Q: The target is KIF-binding protein from Neoptera, or possibly one domain of it: MFQDAETMHLKAIAIKEELLGPEDYEVGLSIGHLASLYNYHMNMHCAAEKLYLRSISISLKLFGERYSGLEYDYRGLVHVFTQLKRHDRANHYNQLLQHWQELREQSKAEQQPALGDEQILPLCELHAKFFAPND

The starting design is a 78-residue minibinder: SEAEEELLRLLDRLFSAIENGASASEIRSIKEEIKEFAREHYPAQFAYIIRGISYVLRNFLDNLNPGVRLYNKALSEL

Predicted starting complex, target first:
């Protein structure tokens, strides 16, 4: 079951890399999912670490440090290093997670759009959401 | 506005190219054009545009390509 899931994720990542490029948002998303499979279900913590770091790199390049998806990666790395009994490294990612939480609260106070929290819509509704409705 | 209409034309171009089985190189070229246009004209909405494209692409690709069906299956894994 988990090895079948691993195979599907690897194939999906390869297809997305070929079609969309190695630093595309969709590639980063799939890498994060594979990292979580390795981390939480297959005990492949070192492999998970590498994937989380690649996902973080893509997310930071695209959206910056306020992106909602970074929580997923930081929590994953905390778990990775806790399982590896490298508590100094786990603490490092807990600090990044805390800093991320502060940035998210700052974004709410500034009334900025919630990066990564938006609902996904059909193309025509996506257009309406980007461009203020006609009054 | 002209910018809104151009973004929609670029999005339609991307999805038509995918639906018609365009090469990976062509798809990547159109996506990069959309990214540069959005970064230049809609910096505050850039995340919405990129994530919205991602969602539409997942649904689109699932319906058009057997390898993409594996992609959506992998994303829904759990």
């Amino acid at each position: 079951m988990f090895q079948d899931a691993e195979t599907m994720h690897l194939k999906a990542i390869a297809i997305k890399e070929e079609l969309l490029g190695p630093e595309d948002y969709e590639v980063g998303l799939s890498i994060g999912h594979l990292a979580s499979l390795y981390n939480y279900h297959m005990n492949m913590h070192c492999a998970a670490e590498k994937l989380y770091l690649r996902s973080i790199s893509i997310s930071l390049k695209l959206f910056g440090e306020r992106y909602s998806g970074l929580e997923y990666d930081y929590r994953g790395l905390v778990h990775v290093f806790t399982q590896l009994k490298r508590h100094d490294r786990a603490n490092h990612y807990n600090q990044l997670l805390q800093h991320w939480q502060e940035l998210r609260e700052q974004s709410k106070a500034e009334q900025q759009p919630a990066l990564g929290d938006e609902q996904i819509l059909p193309l025509c509704e996506l257009h309406a959401k980007f461009f203020a409705p006609n009054d | 506005s002209e910018a809104e209409e151009e973004l929609l034309r670029l999005l339609d171009r991307l999805f038509s190219a995918i639906e018609n089985g365009a090469s990976a190189s062509e798809i990547r070229s159109i996506k990069e054009e959309i990214k540069e246009f959005a970064r230049e004209h809609y910096p505050a909405q850039f995340a919405y545009i990129i994530r919205g494209i991602s969602y539409v692409l997942r649904n689109f690709l699932d319906n058009l390509n057997p390898g993409v069906r594996l992609y959506n299956k992998a994303l829904s894994e759990l």

How does it sit on the target?

A: All structures and binding outcomes here are computed predictions, not measurements. Binder helix 2 rests A24, R28 and K31 on target L19 and L20, with K31 forming a salt bridge to target D24. Helix 3 covers target Y25 and F63, pairing its R51 with target E118 and its R58 with target E26. The binder's tail loop reaches target M8 and A12.

Q: Calling the best design so far the template, what happens with L7N, I27W and Q45I?

A: Predicted affinity falls, and the candidate has no reliable placement. Of the original residues, only I27 in helix 2 even grazes the target, at L19. The changes may disturb the binder's own fold, but their effects cannot be separated.

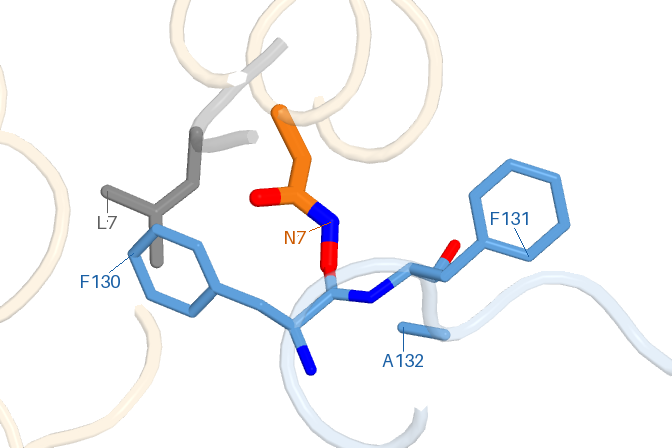
L7N near target F130, F131 and A132, with the old side chain gray, the new one orange and target residues blue. In every panel, a dashed line is a polar contact in that particular model; the text goes by what most predictions agree on, which may be fewer bonds.

Q: What about Y71Q, L75S and L78Q in the tail?

A: This candidate scores above the start and becomes the template. Position 71 leaves target A12, S75 skims target H33, and Q78 meets target Y72. The binder shifts, its R28 gaining a hydrogen bond to the target E17 backbone while its R51 loses the salt bridge. No single change can take the credit.

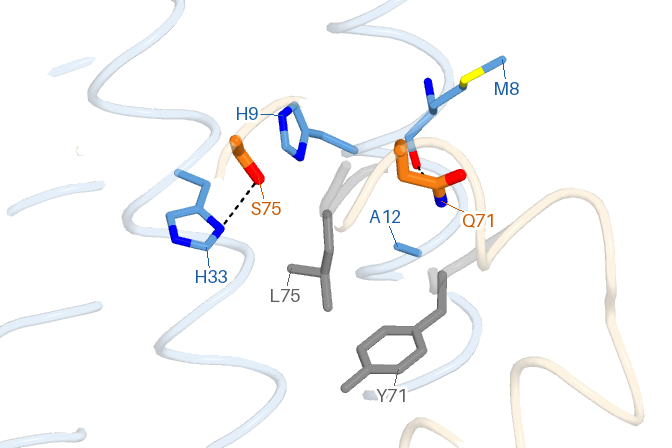
Y71Q and L75S with target M8, H9, A12 and H33, the old binder overlaid on the new pose.

Q: And G52S in helix 3?

A: Predicted affinity holds steady, so the template stays. Serine adds a small side chain that only brushes target I120 and L121, apparently too little to matter here.

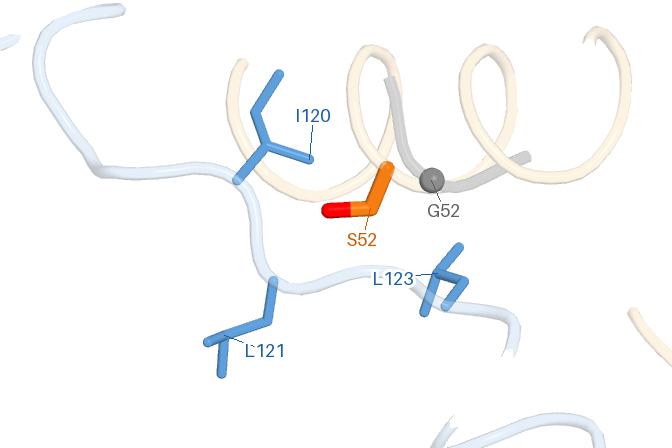
G52S beside target I120, L121 and L123.

Q: What does K31H do in helix 2?

A: It is predicted to diminish binding. The salt bridge to target D24 becomes a hydrogen bond, and the binder shifts, taking its A24 off target L19. Although binder K35 picks up the salt bridge, a long, positive lysine seems to suit position 31 better than a shorter, mostly neutral histidine.

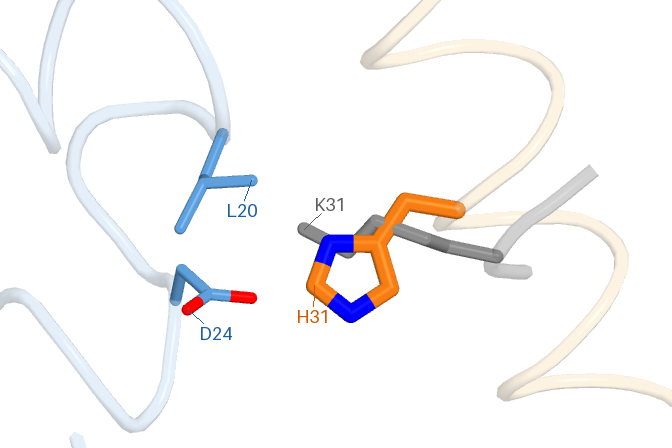
K31H with target L20 and D24.

Q: How do Y42R, R51L and R58L fare?

A: They score far below the template, with no dependable binding pose. Loop residue Y42 has no lasting contact to lose, but in helix 3, R51 lies against target Y25 and R58 pairs with target E26. Leucine cannot form a salt bridge, so losing the arginines is a plausible cause, though not an isolated one.

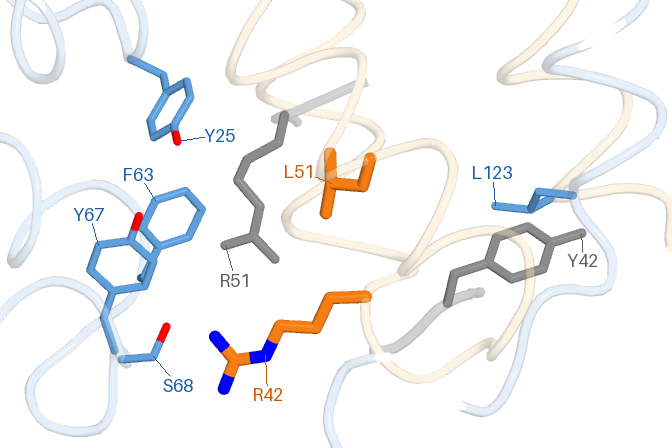
R51L and Y42R overlaid on the earlier pose, with target Y25, F63, Y67, S68 and L123.

Q: What if S75L restores the tail's leucine?

A: The candidate scores level with the template, which keeps serine. Leucine settles against target L29 and H33, but binder Y48 and L61 lose contacts, perhaps cancelling the gain.

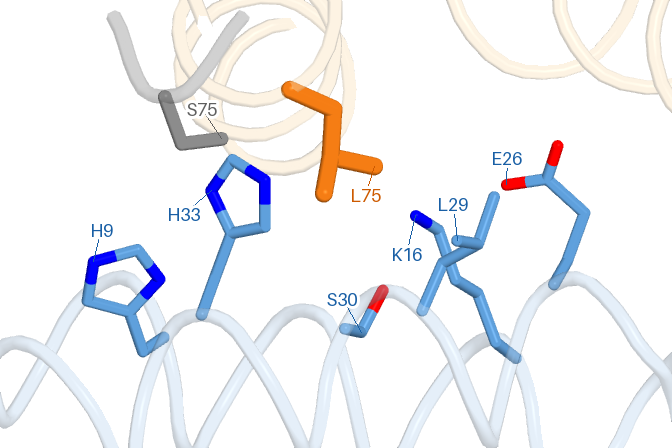
S75L among target H9, K16, E26, L29, S30 and H33.

Q: What comes of Y48R, G52S and L64K in helix 3?

A: Predicted affinity rises, and all three enter the template. Position 48 trades target L121 for E118 and F130, despite the like charge of target K129 nearby. S52 hydrogen-bonds to the target L121 backbone, K64 stays free, and helix 1 gains contact with target H127 and F131. Since G52S alone makes no difference, the gain probably needs at least one of its companions.

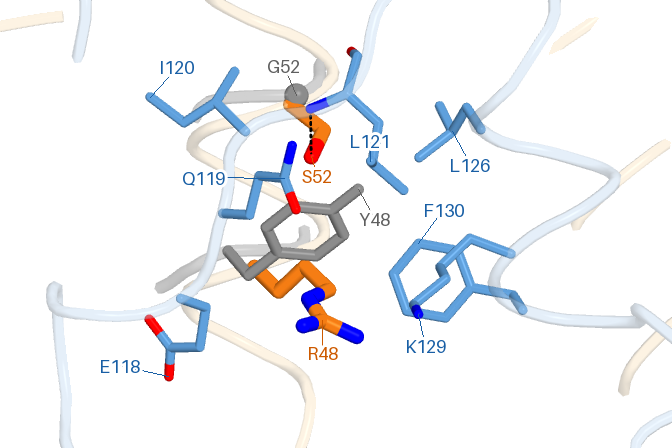
Y48R and G52S with target E118, Q119, I120, L121, L126, K129 and F130.

Q: And I53M, R58E and N72Y?

A: These are predicted to diminish binding. M53 in helix 3 stays off the target and tail residue Y72 finds target L29, but position 58 loses its salt bridge to target E26. Putting a negative charge near that glutamate is the likeliest cost of the three.

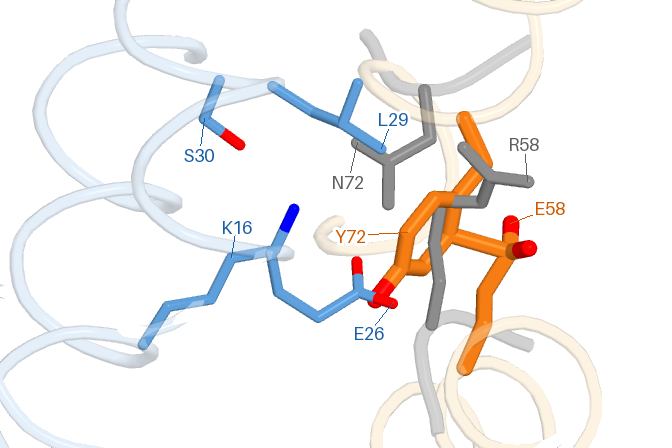
N72Y and R58E with target K16, E26, L29 and S30.

Q: How about R39E, A47Y and E77F?

A: The candidate scores below the template. In helix 3, Y47 keeps target F63 and adds L115. However, position 39 in helix 2 loses its light contact with target K61 and L62, tail position 77 leaves target H33, and binder R51 loses its salt bridge to target E118. The larger ring may crowd that neighbourhood, though any of the changes could contribute.

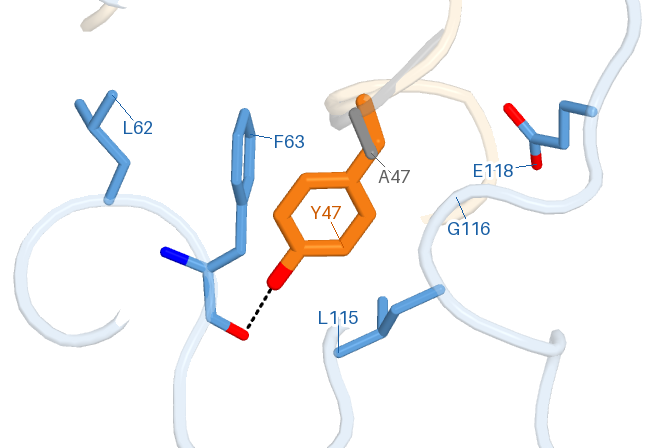
A47Y with target L62, F63, L115, G116 and E118.

Q: What does F15E do in helix 1?

A: Predicted affinity rises sharply, making this the template. Both side chains lie against target L123, so that contact does not explain the gain. Binder L11 now reaches L123 too, and binder R28 exchanges a backbone hydrogen bond at target E17 for one at L19. Removing the bulky ring may let the helices seat better.

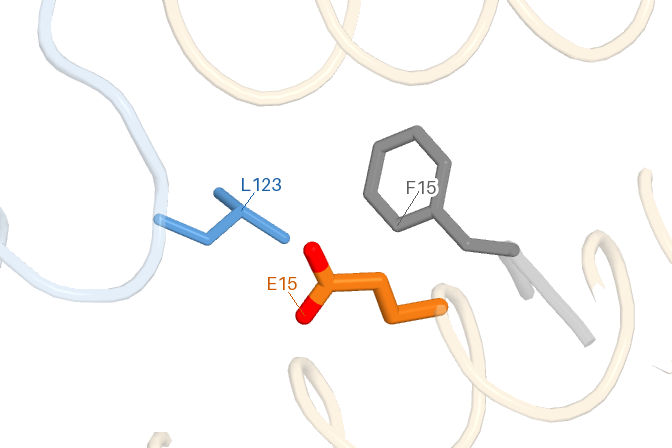
F15E beside target L123.

Q: And G67V in the tail?

A: It scores far below the template. Valine adds contact with target M8, but binder F60 comes off target L19 and L20, and binder L11 off target L123. Glycine may allow a backbone turn that branched valine resists.

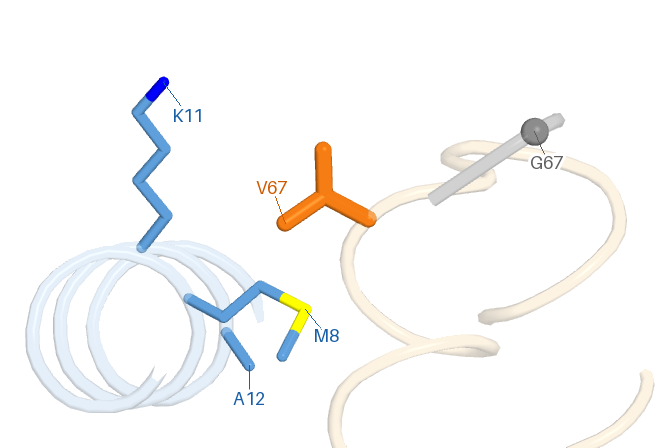
G67V with target M8, K11 and A12, the old binder overlaid on the new pose.

Q: What about R28K in helix 2?

A: Predicted affinity is essentially unchanged, and arginine stays. Lysine still covers target L19 and L20 and bonds to the target E18 backbone, losing the hydrogen bond to L19. Either long, positive side chain seems adequate.

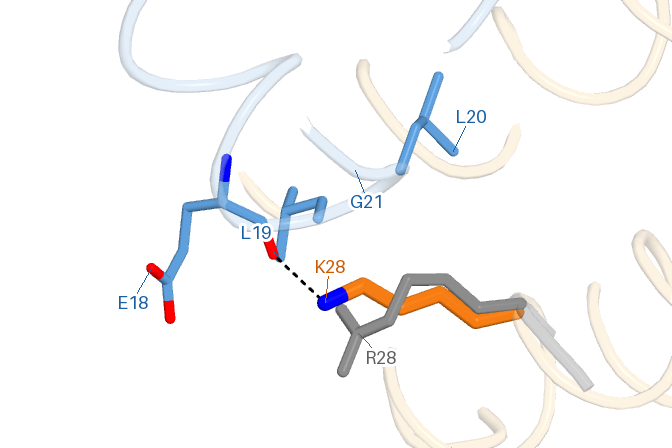
R28K with target E18, L19, L20 and G21.

Q: What follows from F46Y, S54G and N65S?

A: Predicted affinity falls steeply. In helix 3, Y46 retains target F63, but G54 hardly reaches target Y25 and E26, where serine fits closely. Loop residue S65 loosens from target I15, and binder F60 leaves target L19 and L20. The smaller side chains may leave gaps, and glycine may also destabilize the helix.

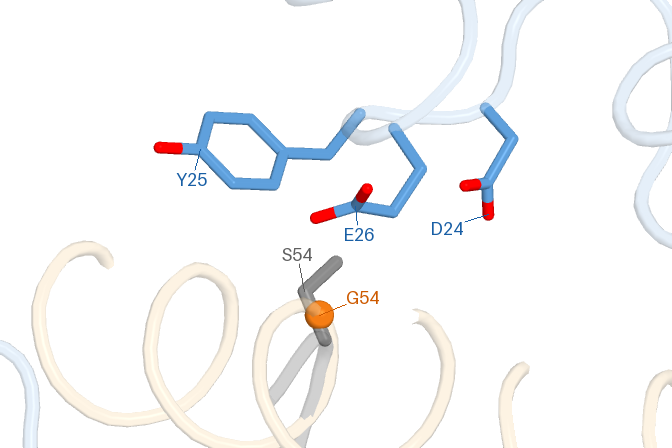
S54G beside target D24, Y25 and E26.

Q: And L57A in helix 3?

A: This change is predicted to diminish binding greatly. Leucine rests against target L20, which alanine scarcely reaches, and binder K31 also loses its hydrogen bond to that residue's backbone. The hydrophobic patch appears to need a larger side chain over it.

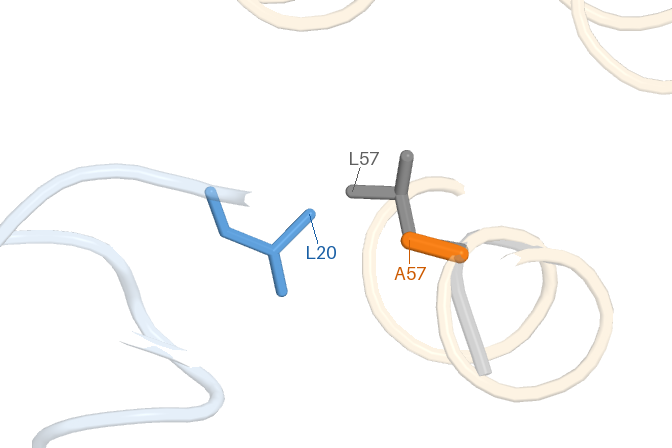
L57A beside target L20.

Q: How does I50L fare in the same helix?

A: It scores far below the template. Isoleucine spans target Y25 and F63, whereas leucine contacts target L62 and F63 and abandons Y25. A new hydrogen bond from binder S54 to target E26 does not make up for it. The two side chains are equal in size, so the branching point probably matters.

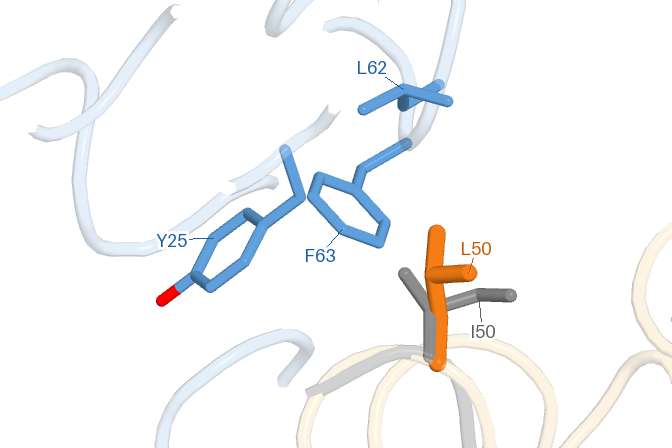
I50L with target Y25, L62 and F63.

Q: What about L70R in the tail?

A: Predicted affinity falls. Leucine nestles against target A12 and I15 while its backbone hydrogen-bonds to target K16. Arginine gives these up and merely grazes target M8, suggesting that a charged group is a poor fit for this nonpolar spot.

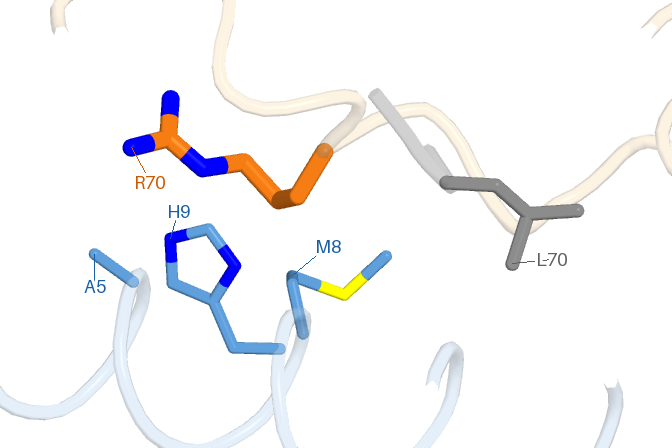
L70R with target A5, M8 and H9, the old binder overlaid on the new pose.

Q: What happens with R28K, S54G and Q71Y together?

A: The candidate scores far below the template. K28 keeps the target leucines but lacks arginine's backbone hydrogen bonds, G54 withdraws from target Y25, and Y71 loses glutamine's hydrogen bond to target K16. R28K alone is neutral, and S54G appears in another large predicted loss, so glycine is a suspect, though never tested alone.

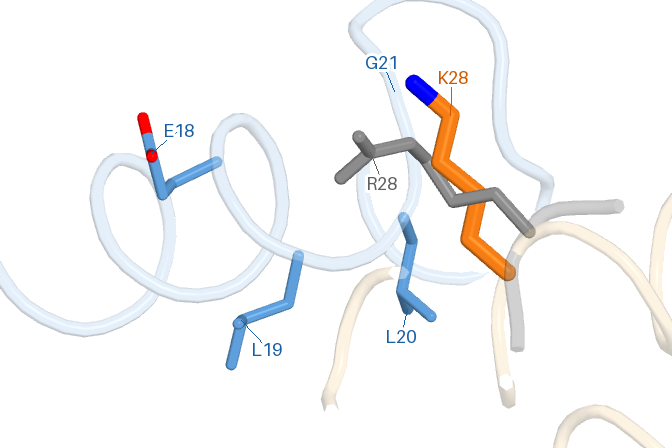
R28K near target E18, L19, L20 and G21.

Q: And R28D, R51H and R58A?

A: Predicted affinity falls sharply, and no trustworthy pose emerges. In the template, R28 bonds to the backbone of target E18 and L19, R51 engages target Y25, G116 and E118, and R58 pairs with target E26. Replacing all three probably removes much of the binder's match to these carbonyls and acids.

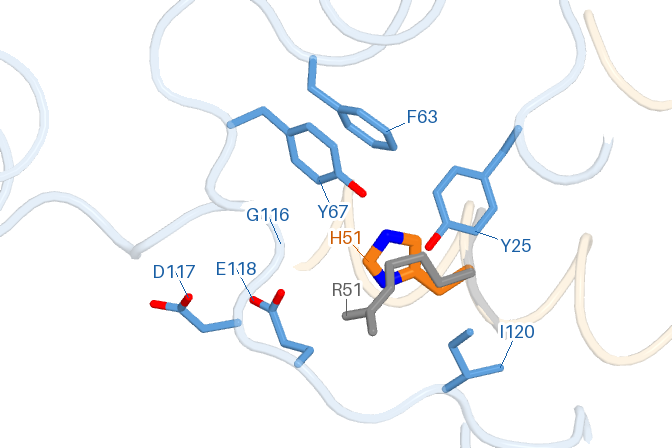
R51H among target Y25, F63, Y67, G116, D117, E118 and I120.

Q: Which design comes out best overall?

A: The template carrying F15E, Y48R, G52S, L64K, Y71Q, L75S and L78Q scores far above the start and has a confidently predicted interface: SEAEEELLRLLDRLESAIENGASASEIRSIKEEIKEFAREHYPAQFARIIRSISYVLRNFLDNKNPGVRLQNKASSEQ

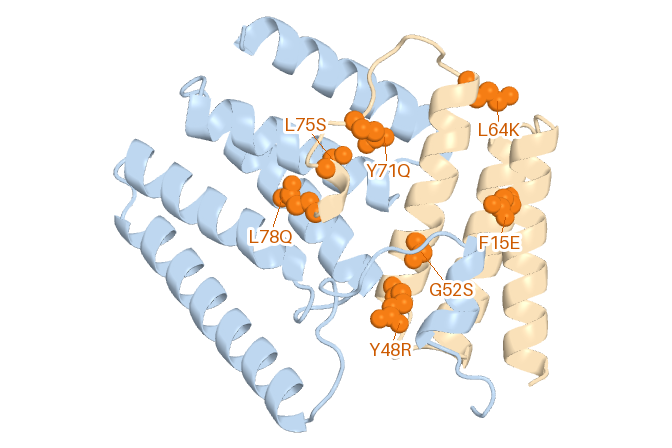
The final complex, with the target pale blue, the binder pale orange and side chains that differ from the start as orange spheres.

Q: What does this target want from a binder?

A: The predictions favor closely fitted hydrophobic side chains: isoleucine at binder position 50 between target Y25 and F63, leucine at 57 on target L20, and leucine at 70 against target A12 and I15. Around them, they favor long, positive residues: lysine at 31 for target D24, and arginine or lysine at 28 for the backbone near target E18. Arginines at 51 and 58, facing target E118 and E26, and serine at 54 also look valuable, though that evidence comes from combined changes. Glutamate is strongly preferred to phenylalanine at 15, and glycine to valine at 67, possibly because of how the rest of the binder seats.

The predictions argue against shrinking or reshaping the hydrophobic anchors, putting arginine at 70, or stripping positive charge from beside the target's acids. They also give little reward for a new local contact when established ones are lost elsewhere.